# Antibody Fv replacements at the surface of a response regulator

The starting antibody Fv covers a largely hydrophobic helix and neighbouring residues on its target, a two-component system response regulator from Gammaproteobacteria.

Target sequence: MIGHAKRLMLIDDDEVLCDTLCNAFTRRGFEVKTACDQVSAEKVIESFCPELAVVDLRLGQSSGLHIIKLLKQKDENTKIVMLTGFANIATAVEAVKLGAMQYITKPANVDEILSAFDKIAPDVDTVPPEQPLSVKRLEWEHMHQVLQLCDGNISQAARLLNMHRRTLQRKLAKKPVRS

Starting design: VH: QVQLVQSGAEVKKPGASVKVSCKASGYTLADSFVSWVRQAPGQGLEWMGVILNDILTMYAQKLQGRVTMTTDTSTSTAYMELRSLRSDDTAVYYCARLNNLSMDVWGQGTTVTVSS VL: DIQMTQSPSSLSASVGDRVTITCRASEDVSNYFSWYQQKPGKAPKLLIYAASSLHTGVPSRFSGSGSGTDFTLTISSLQPEDFATYYCQQASETVTFGQGTKLEIK

This is the structural model for those sequences.
């Protein structure tokens, strides 16, 4: 709920797709900017400073891989998903090495794209701590309390708990034994 | 010494599933792509897919829907599961580390035989 | 899928011979191209990556050349341990292998 209006950038030369996705993301509470080519994308990246980016691999004659570089140079914390009309391994591997979180083939709906932003690199805190069971029980109860305050919104609860959504989901799935 | 060690040979009936393991040593599995390749008797090499943890998974189109690739970084082990086995799935199954779009380290292979 | 066609499918040669194996891709694969050697009952071994780069530990008698669609593996002076099957591989859109070239001792 209190995620604030996150800045999301769409980089794709398909104007109809951009308009459709822009409207859908705006209805979900995002602040959205679009760009249809590399030159316009470079300008928007500088001024808008996106927190999330959806990047089409093919931008006319240009490559979305260059856009990924620019996004990471501007802000290494920008979350990037590639969205493309066809999958290929060379660009998928390179996109991941450059910092993209996932590579999705078209067509994709808004929920699929948003889910891709939740698939973040492995978190070192996913290893169960070596703690007494009573401490693990208190942790589990605290996580559930925060989740209730968020009306079941796992992403918001994860932000309040200062952990990745995937980490919270995994910990919530494991009900600890009573000590 | 970089090494990939695979699980042992399996004999399966049509319709069953098989899950092959591939344990990595001498490098960090979490930092490397794992590719799976199979080779039917007397045939060439056939790519099955590639995985990098829970970040990227791509499957060969022919196998889409029947194959699942996973990793367990706590045990440095990659897994490939092939479901709904058919007799033409009889092959040696290899895992390999993908580096520079090439497979520079290979497991020893796991023979899977599918017969009624 | 990008099809990889190797030539020849098999050949016989003597120790000391210069051997050339070619591979043609049905589409441009840039330098996303590799050569492998496989002996019976063994896993393949990487020889050449990025079309022309020699993999660590591979003898210098092996060389690769080409880009785009036409690629060549050359063994400058054949040794007894080089009798094997050789595969080309591209990794542009998907990964595909050539059908193999069996190199036999004459």
């Amino acid at each position: 709920m209190i995620g604030h209006a996150k800045r999301l950038m769409l980089i794709d030369d398909d104007e109809v797709l951009c308009d459709t996705l822009c409207n859908a993301f705006t209805r979900r509470g995002f602040e959205v900017k679009t760009a249809c080519d590399q030159v316009s994308a470079e300008k928007v990246i500088e001024s808008f400073c996106p927190e999330l980016a959806v990047v089409d691999l093919r931008l006319g004659q240009s490559s979305g891989l260059h856009i990924i570089k620019l996004l990471k140079q501007k802000d290494e914390n920008t979350k990037i998903v590639m969205l493309t009309g066809f999958a290929n391994i060379a660009t998928a591997v390179e996109a991941v090495k450059l910092g993209a979180m996932q590579y999705i083939t078209k067509p994709a709906n808004v929920d699929e794209i948003l889910s891709a932003f939740d698939k973040i690199a492995p978190d070192v805190d996913t290893v169960p701590p070596e703690q007494p069971l009573s401490v693990k029980r208190l942790e589990w109860e605290h996580m559930h309390q925060v989740l209730q305050l968020c009306d079941g919104n796992i992403s918001q609860a994860a932000r309040l708990l200062n952990m990745h959504r995937r980490t919270l989901q995994r910990k919530l799935a494991k009900k600890p034994v009573r000590s | 010494q970089v090494q990939l060690v695979q699980s042992g040979a399996e004999v399966k009936k049509p319709g069953a599933s098989v899950k092959v393991s591939c344990k990595a040593s001498g490098y960090t599995l979490a930092d490397s792509f794992v590719s799976w390749v199979r080779q039917a008797p007397g045939q060439g090499l056939e790519w099955m897919g590639v995985i990098l943890n829970d970040i990227l998974t791509m499957y060969a189109q022919k196998l889409q829907g029947r194959v699942t690739m996973t990793t367990d970084t706590s045990t440095s082990t990659a897994y490939m599961e092939l479901r709904s086995l058919r007799s033409d799935d009889t092959a040696v199954y290899y895992c390999a580390r993908l580096n520079n779009l090439s497979m520079d380290v290979w497991g020893q292979g796991t023979t899977v035989t599918v017969s009624s | 899928d990008i099809q990889m066609t190797q030539s020849p499918s098999s050949l016989s040669a003597s120790v000391g011979d210069r051997v050339t194996i070619t591979c043609r891709a049905s589409e441009d694969v840039s330098n996303y191209f590799s050569w492998y050697q496989q002996k019976p009952g063994k896993a393949p071994k990487l020889l050449i990556y990025a079309a022309s780069s020699l993999h660590t530990g591979v003898p210098s008698r092996f060389s690769g050349s080409g880009s785009g669609t036409d690629f060549t593996l050359t063994i400058s002076s054949l040794q007894p341990e080089d009798f094997a099957t050789y595969y080309c591989q591209q990794a542009s859109e998907t990964v595909t292998f050539g059908q193999g070239t069996k190199l036999e001792i004459k």

Numbering runs sequentially along each chain, not by an antibody scheme. Heavy-chain side chains rest against target Ile89, Ala90, Ala92, Val93, Val96 and Lys97 on the helix, while the light-chain CDR-L3 loop hydrogen-bonds to the backbone at its start.

All structures and effects are computed predictions, with nothing measured in the laboratory. Each design is made from, and compared with, the best so far, called the parent.

## Heavy-chain F33Y and light-chain A91G/S92Y

Heavy-chain Phe33 lies against target Val93, Val96 and Lys97. Light-chain Ala91 grazes target Ile89 and Ala90, and light-chain Ser92 shares a backbone hydrogen bond with that alanine. Here the replacements sharply lower predicted binding, and the parent stays. No reliable pose emerges, so contacts cannot show which replacement is responsible.

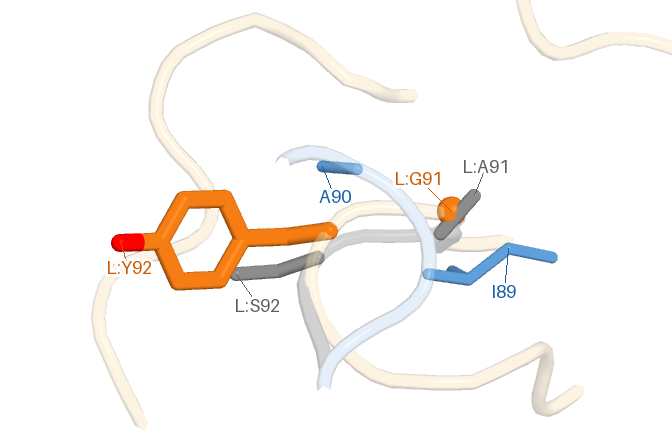
Light-chain A91G/S92Y overlaid on the parent's pose near target Ile89 and Ala90, with old side chains gray, new ones orange and target residues blue. These views use one predicted model apiece and draw its polar contacts as dashes; the description keeps to bonds found in a majority of the models.

## Light-chain S92N

Light-chain Ser92 bonds to target Ala90, backbone to backbone. The S92N variant's predicted affinity appears about the same as the parent's, and it is not kept. Asparagine preserves the bond, which needs no particular side chain. The pose shifts, bringing heavy-chain Leu56 to target Tyr103 and heavy-chain Met58 to target Ala87, while heavy-chain Ile55 leaves target Pro122.

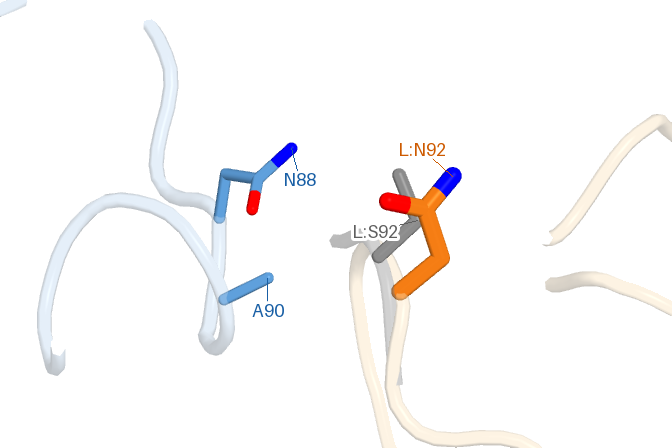
Light-chain S92N beside target Asn88 and Ala90.

## Light-chain E93L

Light-chain Glu93 touches target Asn88 and makes a backbone hydrogen bond with target Ile89. On the computed evidence, E93L is of little consequence for binding, and the parent stays. Leucine keeps both interactions and reaches target Arg137 in a shifted pose. Heavy-chain Leu52 and Leu56 also meet target Val96 and Tyr103, respectively, so added contacts alone need not improve a design.

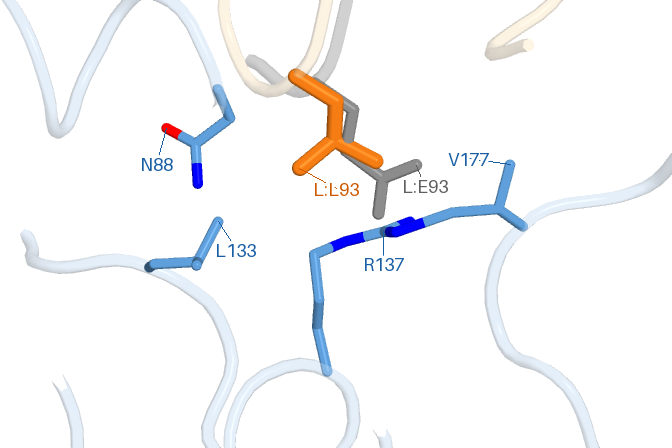
Light-chain E93L with target Asn88, Leu133, Arg137 and Val177.

## Heavy-chain N53T/S102A and light-chain E93Q

Heavy-chain Asn53 and Ser102 have no consistent target contact, whereas light-chain Glu93 engages target Asn88 and Ile89. Should the binder carry these replacements, its affinity is expected to hold roughly steady, so they are not kept. The pose shifts, but both heavy-chain positions still lack a regular partner. Light-chain Gln93 loses the packing against target Asn88 yet retains the backbone bond, probably the more important interaction.

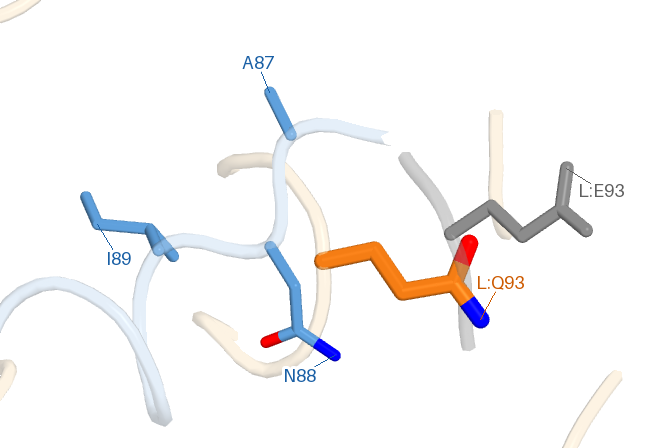
Light-chain E93Q near target Ala87, Asn88 and Ile89.

## Heavy-chain T57I and light-chain S92Y/E93Q

Heavy-chain Thr57 makes no lasting contact, while light-chain Ser92 and Glu93 bond to the backbone of target Ala90 and Ile89. This variant is modelled as a binder about equivalent to the parent, which stays. Both backbone bonds survive a shift in pose, and heavy-chain Ile57 gains no partner. Since S92Y is tolerated here, the first design's loss more likely involves heavy-chain F33Y or light-chain A91G.

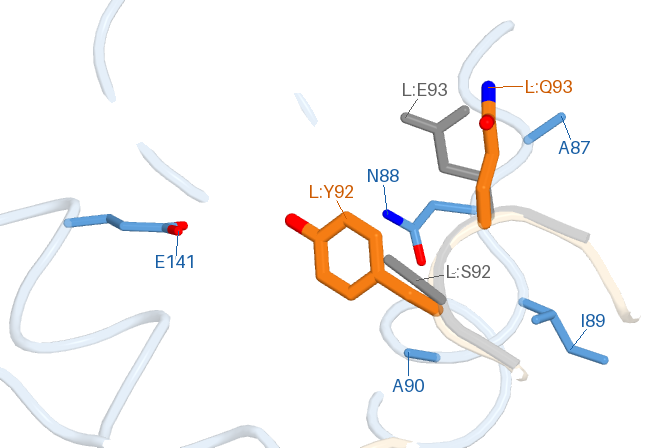
Light-chain S92Y/E93Q with target Ala87, Asn88, Ile89, Ala90 and Glu141.

## Heavy-chain I55L and light-chain A91P/S92R

Heavy-chain Ile55 contacts target Val96, Ala121 and Pro122. Light-chain Ala91 brushes the start of the target helix, where light-chain Ser92 makes its backbone bond. The predicted effect on binding, judged against the parent, is a reduction, and the design is dropped. Its placement on the target is uncertain. Proline might distort the bonding backbone of CDR-L3, but its effect is not isolated.

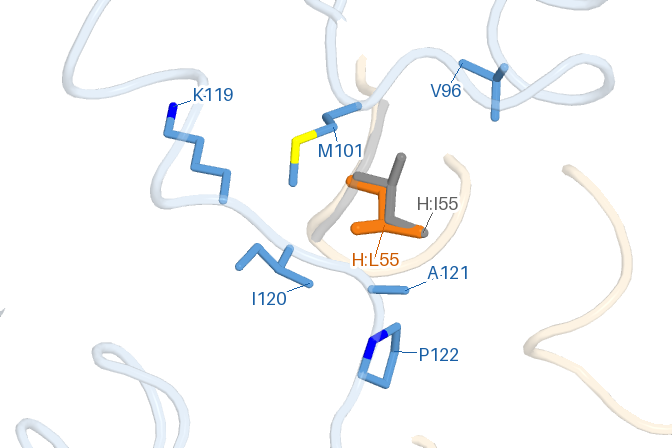
Heavy-chain I55L overlaid on the parent's pose near target Val96, Met101, Ala121 and Pro122.

## Heavy-chain I55R/L56Y and light-chain E93K

Heavy-chain Ile55 sits against target Val96, Ala121 and Pro122, and heavy-chain Leu56 against target Ala92 and Val96. Light-chain Glu93 engages target Asn88 and Ile89. Here the replacements raise predicted binding, and this design becomes the parent.

In a shifted pose, heavy-chain Arg55 contacts target Val96 and Met101 and hydrogen-bonds to the backbone of target Ala100. Heavy-chain Tyr56 spans target Ala87, Ala92 and Tyr103, and heavy-chain Met58 also reaches target Ala87. Light-chain Lys93 keeps glutamate's contacts despite the reversed charge. The gain plausibly comes from a long hydrogen-bond donor and a broad ring extending CDR-H2 beside the helix, although no single replacement can be credited.

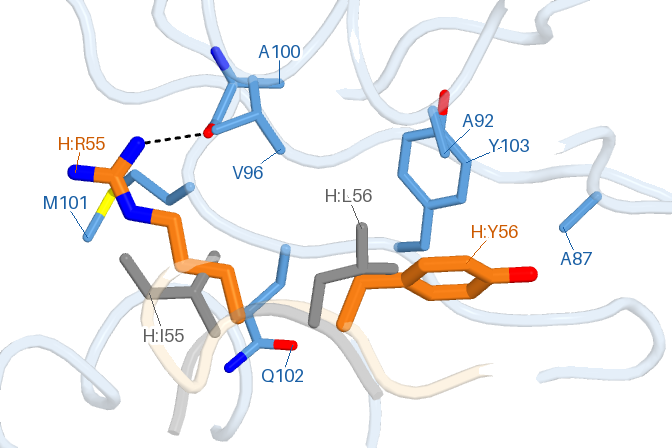
Heavy-chain I55R/L56Y with target Ala87, Ala92, Val96, Ala100, Met101 and Tyr103.

## Heavy-chain N53T/M58P and light-chain S92N

Heavy-chain Asn53 only skims target Val96, heavy-chain Met58 covers target Ala87, Asn88 and Ile89, and light-chain Ser92 bonds to target Ala90. The variant's predicted affinity appears higher than the parent's, and all three replacements are carried forward.

Heavy-chain Thr53 touches and hydrogen-bonds to Gln102 on a target strand. Heavy-chain Arg55 leaves target Met101 and gains a backbone hydrogen bond with the same glutamine. Heavy-chain Pro58 retains only target Ile89, which also gains heavy-chain Trp47 and Leu52 as partners and a backbone bond with light-chain Asn92, while losing light-chain Val95. Better anchoring on both helix and strand may explain the result. N53T and S92N each appeared earlier in neutral designs, suggesting that proline, the combination or the changed parent matters.

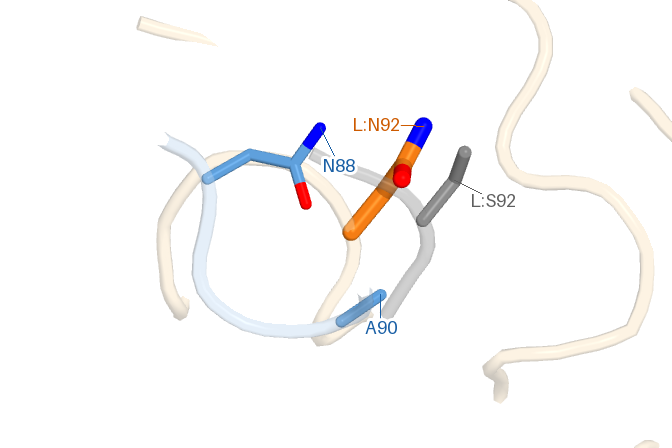
Light-chain S92N with target Asn88 and Ala90.

## Heavy-chain F33N/N100I/L101R

Heavy-chain Phe33 covers target Val93 and Val96, heavy-chain Asn100 grazes target Lys97, and heavy-chain Leu101 meets target Ala90 and Val93. As modelled, F33N/N100I/L101R is a large loss for binding, and it is discarded. No dependable pose is available. Placing polar asparagine and charged arginine over the hydrophobic helix is a likely cause, though the individual effects are unresolved.

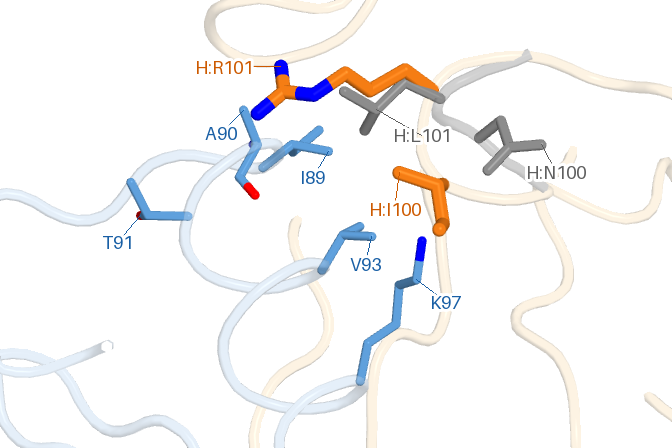
Heavy-chain N100I/L101R overlaid on the parent's pose near target Ile89, Ala90, Thr91, Val93 and Lys97.

## Heavy-chain F33I/R55Q and light-chain K93R

Heavy-chain Phe33 contacts target Val93 and Val96. Heavy-chain Arg55 now lies along target Gln102, Ser115 and Ala116, hydrogen-bonding to the glutamine and serine, and light-chain Lys93 engages target Asn88 and Ile89. Should the binder carry these replacements, its affinity is expected to fall, so the parent stays.

Heavy-chain Ile33 keeps only target Val93. Heavy-chain Gln55 retains the backbone bond and touches target Gln102, Ile104 and Ala116, but loses target Ser115. Light-chain Arg93 reproduces lysine's contacts, so reduced helix coverage, the lost serine bonds or both probably account for the decline.

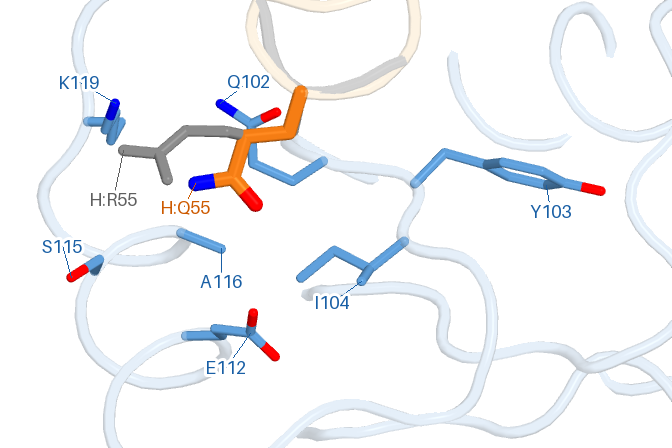
Heavy-chain R55Q with target Gln102, Ile104, Ser115 and Ala116.

## Heavy-chain L52N/R55H/Y56L

Heavy-chain Leu52 touches target Ile89, heavy-chain Arg55 bridges target Gln102 and Ser115, and heavy-chain Tyr56 covers target Ala87, Ala92 and Tyr103. Variant L52N/R55H/Y56L is predicted to be a severely compromised binder and is dropped. It cannot be placed reliably. CDR-H2 may suffer from losing a hydrophobic contact, arginine's reach and tyrosine's ring together.

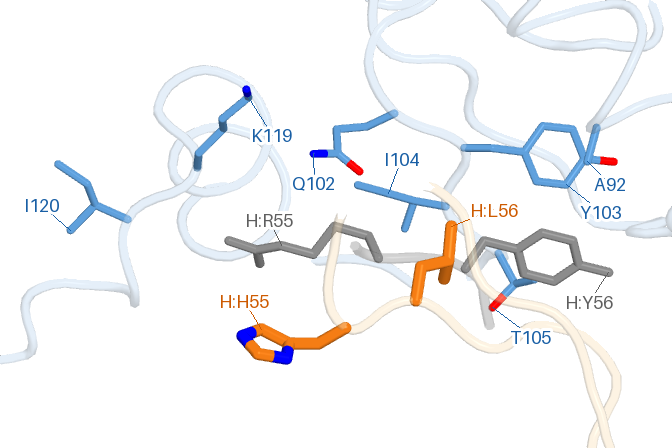
Heavy-chain R55H/Y56L overlaid on the parent's pose near target Ala92, Gln102, Tyr103 and Ile104.

## Light-chain T94D

Light-chain Thr94 makes marginal contact with target Ile89. The computed effect of T94D on binding, judged against the parent, is essentially neutral, and it is not kept. Aspartate is equally peripheral, which probably explains why its charge is tolerated.

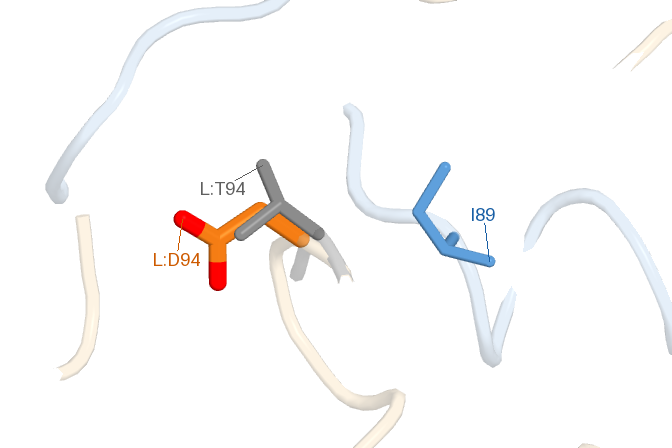
Light-chain T94D near target Ile89.

## Heavy-chain L52V

Heavy-chain Leu52, in CDR-H2, rests against target Ile89. Here L52V raises predicted binding, and this design becomes the parent. Valine instead contacts target Ala92 and Val93, a turn further along the helix. As the only replacement, it earns the credit: its shorter, branched side chain probably fits this hydrophobic face more closely, while other binder residues still cover target Ile89.

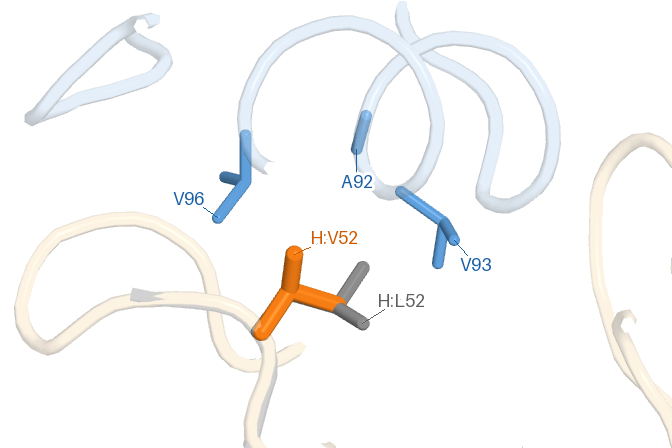
Heavy-chain L52V with target Ala92, Val93 and Val96.

## Heavy-chain L29I

Heavy-chain Leu29, in CDR-H1, has no persistent contact with the target. The L29I variant's predicted affinity seems about equal to that of the parent, which stays. Isoleucine likewise finds no partner, consistent with a conservative change outside the interface.

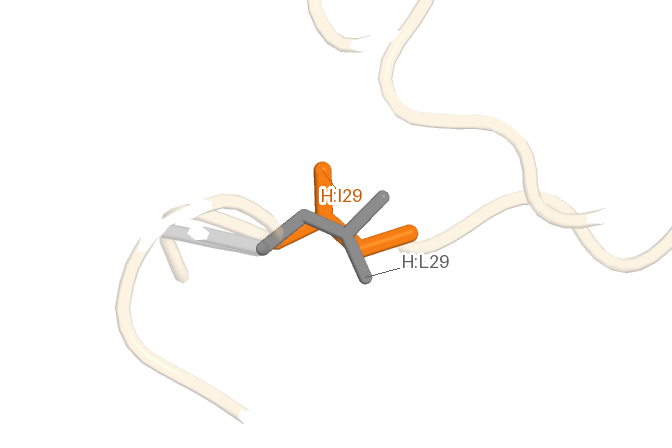
Heavy-chain L29I, with no target residue near enough to draw.

## Light-chain A91R

Light-chain Ala91 lightly touches target Ala90. On the computed evidence, A91R is a large loss for binding, and it is discarded. Arginine only skims target Ile89 and Ala90, and heavy-chain Tyr56 loses a contact with target Asn88. These small changes do not explain so large an effect. A bulky, charged residue may fit poorly next to the bonding backbone of CDR-L3.

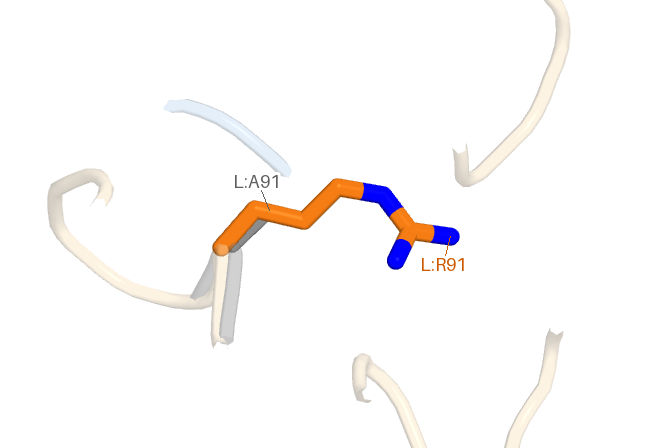
Light-chain A91R, with no target residue near enough to draw.

## Heavy-chain L98F and light-chain S53T/T94D

Heavy-chain Leu98 grazes target Ile89 and Val93, light-chain Ser53 has no regular partner, and light-chain Thr94 brushes target Ile89. Should the binder carry these replacements, its affinity is expected to remain about level, so the parent stays.

Heavy-chain Phe98 presses more fully against the same target residues, while the replaced light-chain positions remain peripheral. Target Asn88 gains a hydrogen bond with light-chain Asn92 but loses packing with heavy-chain Tyr56 and light-chain Lys93. The gains and losses may cancel.

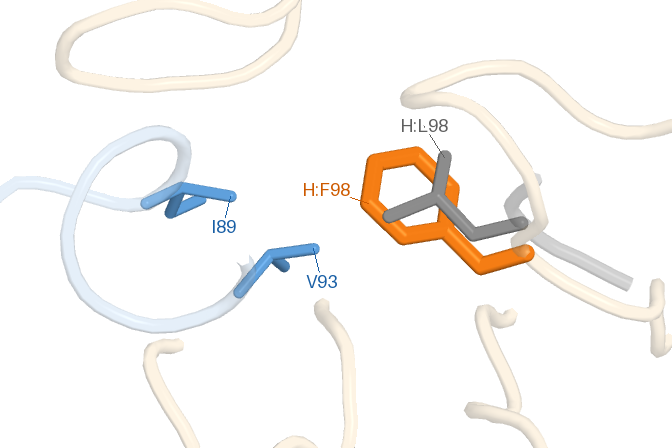
Heavy-chain L98F with target Ile89 and Val93.

## Final design and target preferences

The best design is the one produced by heavy-chain L52V, and its predicted binding is far better than that of the starting Fv. Altogether it carries heavy-chain L52V/N53T/I55R/L56Y/M58P and light-chain S92N/E93K.

Final sequence: VH: QVQLVQSGAEVKKPGASVKVSCKASGYTLADSFVSWVRQAPGQGLEWMGVIVTDRYTPYAQKLQGRVTMTTDTSTSTAYMELRSLRSDDTAVYYCARLNNLSMDVWGQGTTVTVSS VL: DIQMTQSPSSLSASVGDRVTITCRASEDVSNYFSWYQQKPGKAPKLLIYAASSLHTGVPSRFSGSGSGTDFTLTISSLQPEDFATYYCQQANKTVTFGQGTKLEIK

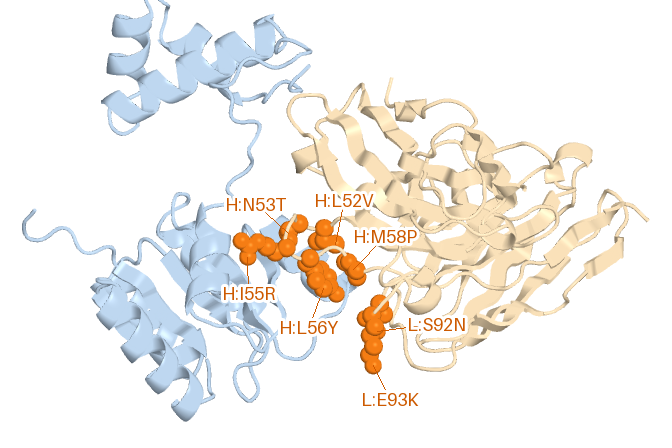
The whole final complex, with the target pale blue, the binder pale orange and side chains that differ from the start as orange spheres.

The predictions favor closely fitting hydrophobic cover over the target helix. Heavy-chain Trp47, Val50 and Pro58 surround target Ile89, while heavy-chain Phe33, Val52 and Leu101 converge on target Val93. Compact valine is preferred to leucine at heavy-chain position 52.

Beside the helix, they favor hydrogen-bonding and aromatic side chains. Heavy-chain Thr53, Asp54 and Arg55 bond to target Gln102, the long arginine also reaches target Ser115, and heavy-chain Tyr56 lies against target Tyr103. Light-chain positions 92 and 93 bond to target Ile89 and Ala90 through the backbone and accept varied side chains.

The clearest replacement to avoid is arginine at light-chain position 91, where every design lacking alanine has lower predicted binding. The predictions also discourage replacing heavy-chain Phe33, putting polar or charged residues at heavy-chain positions 52 and 101, and giving up heavy-chain Arg55 or Tyr56, although that evidence comes from combined replacements.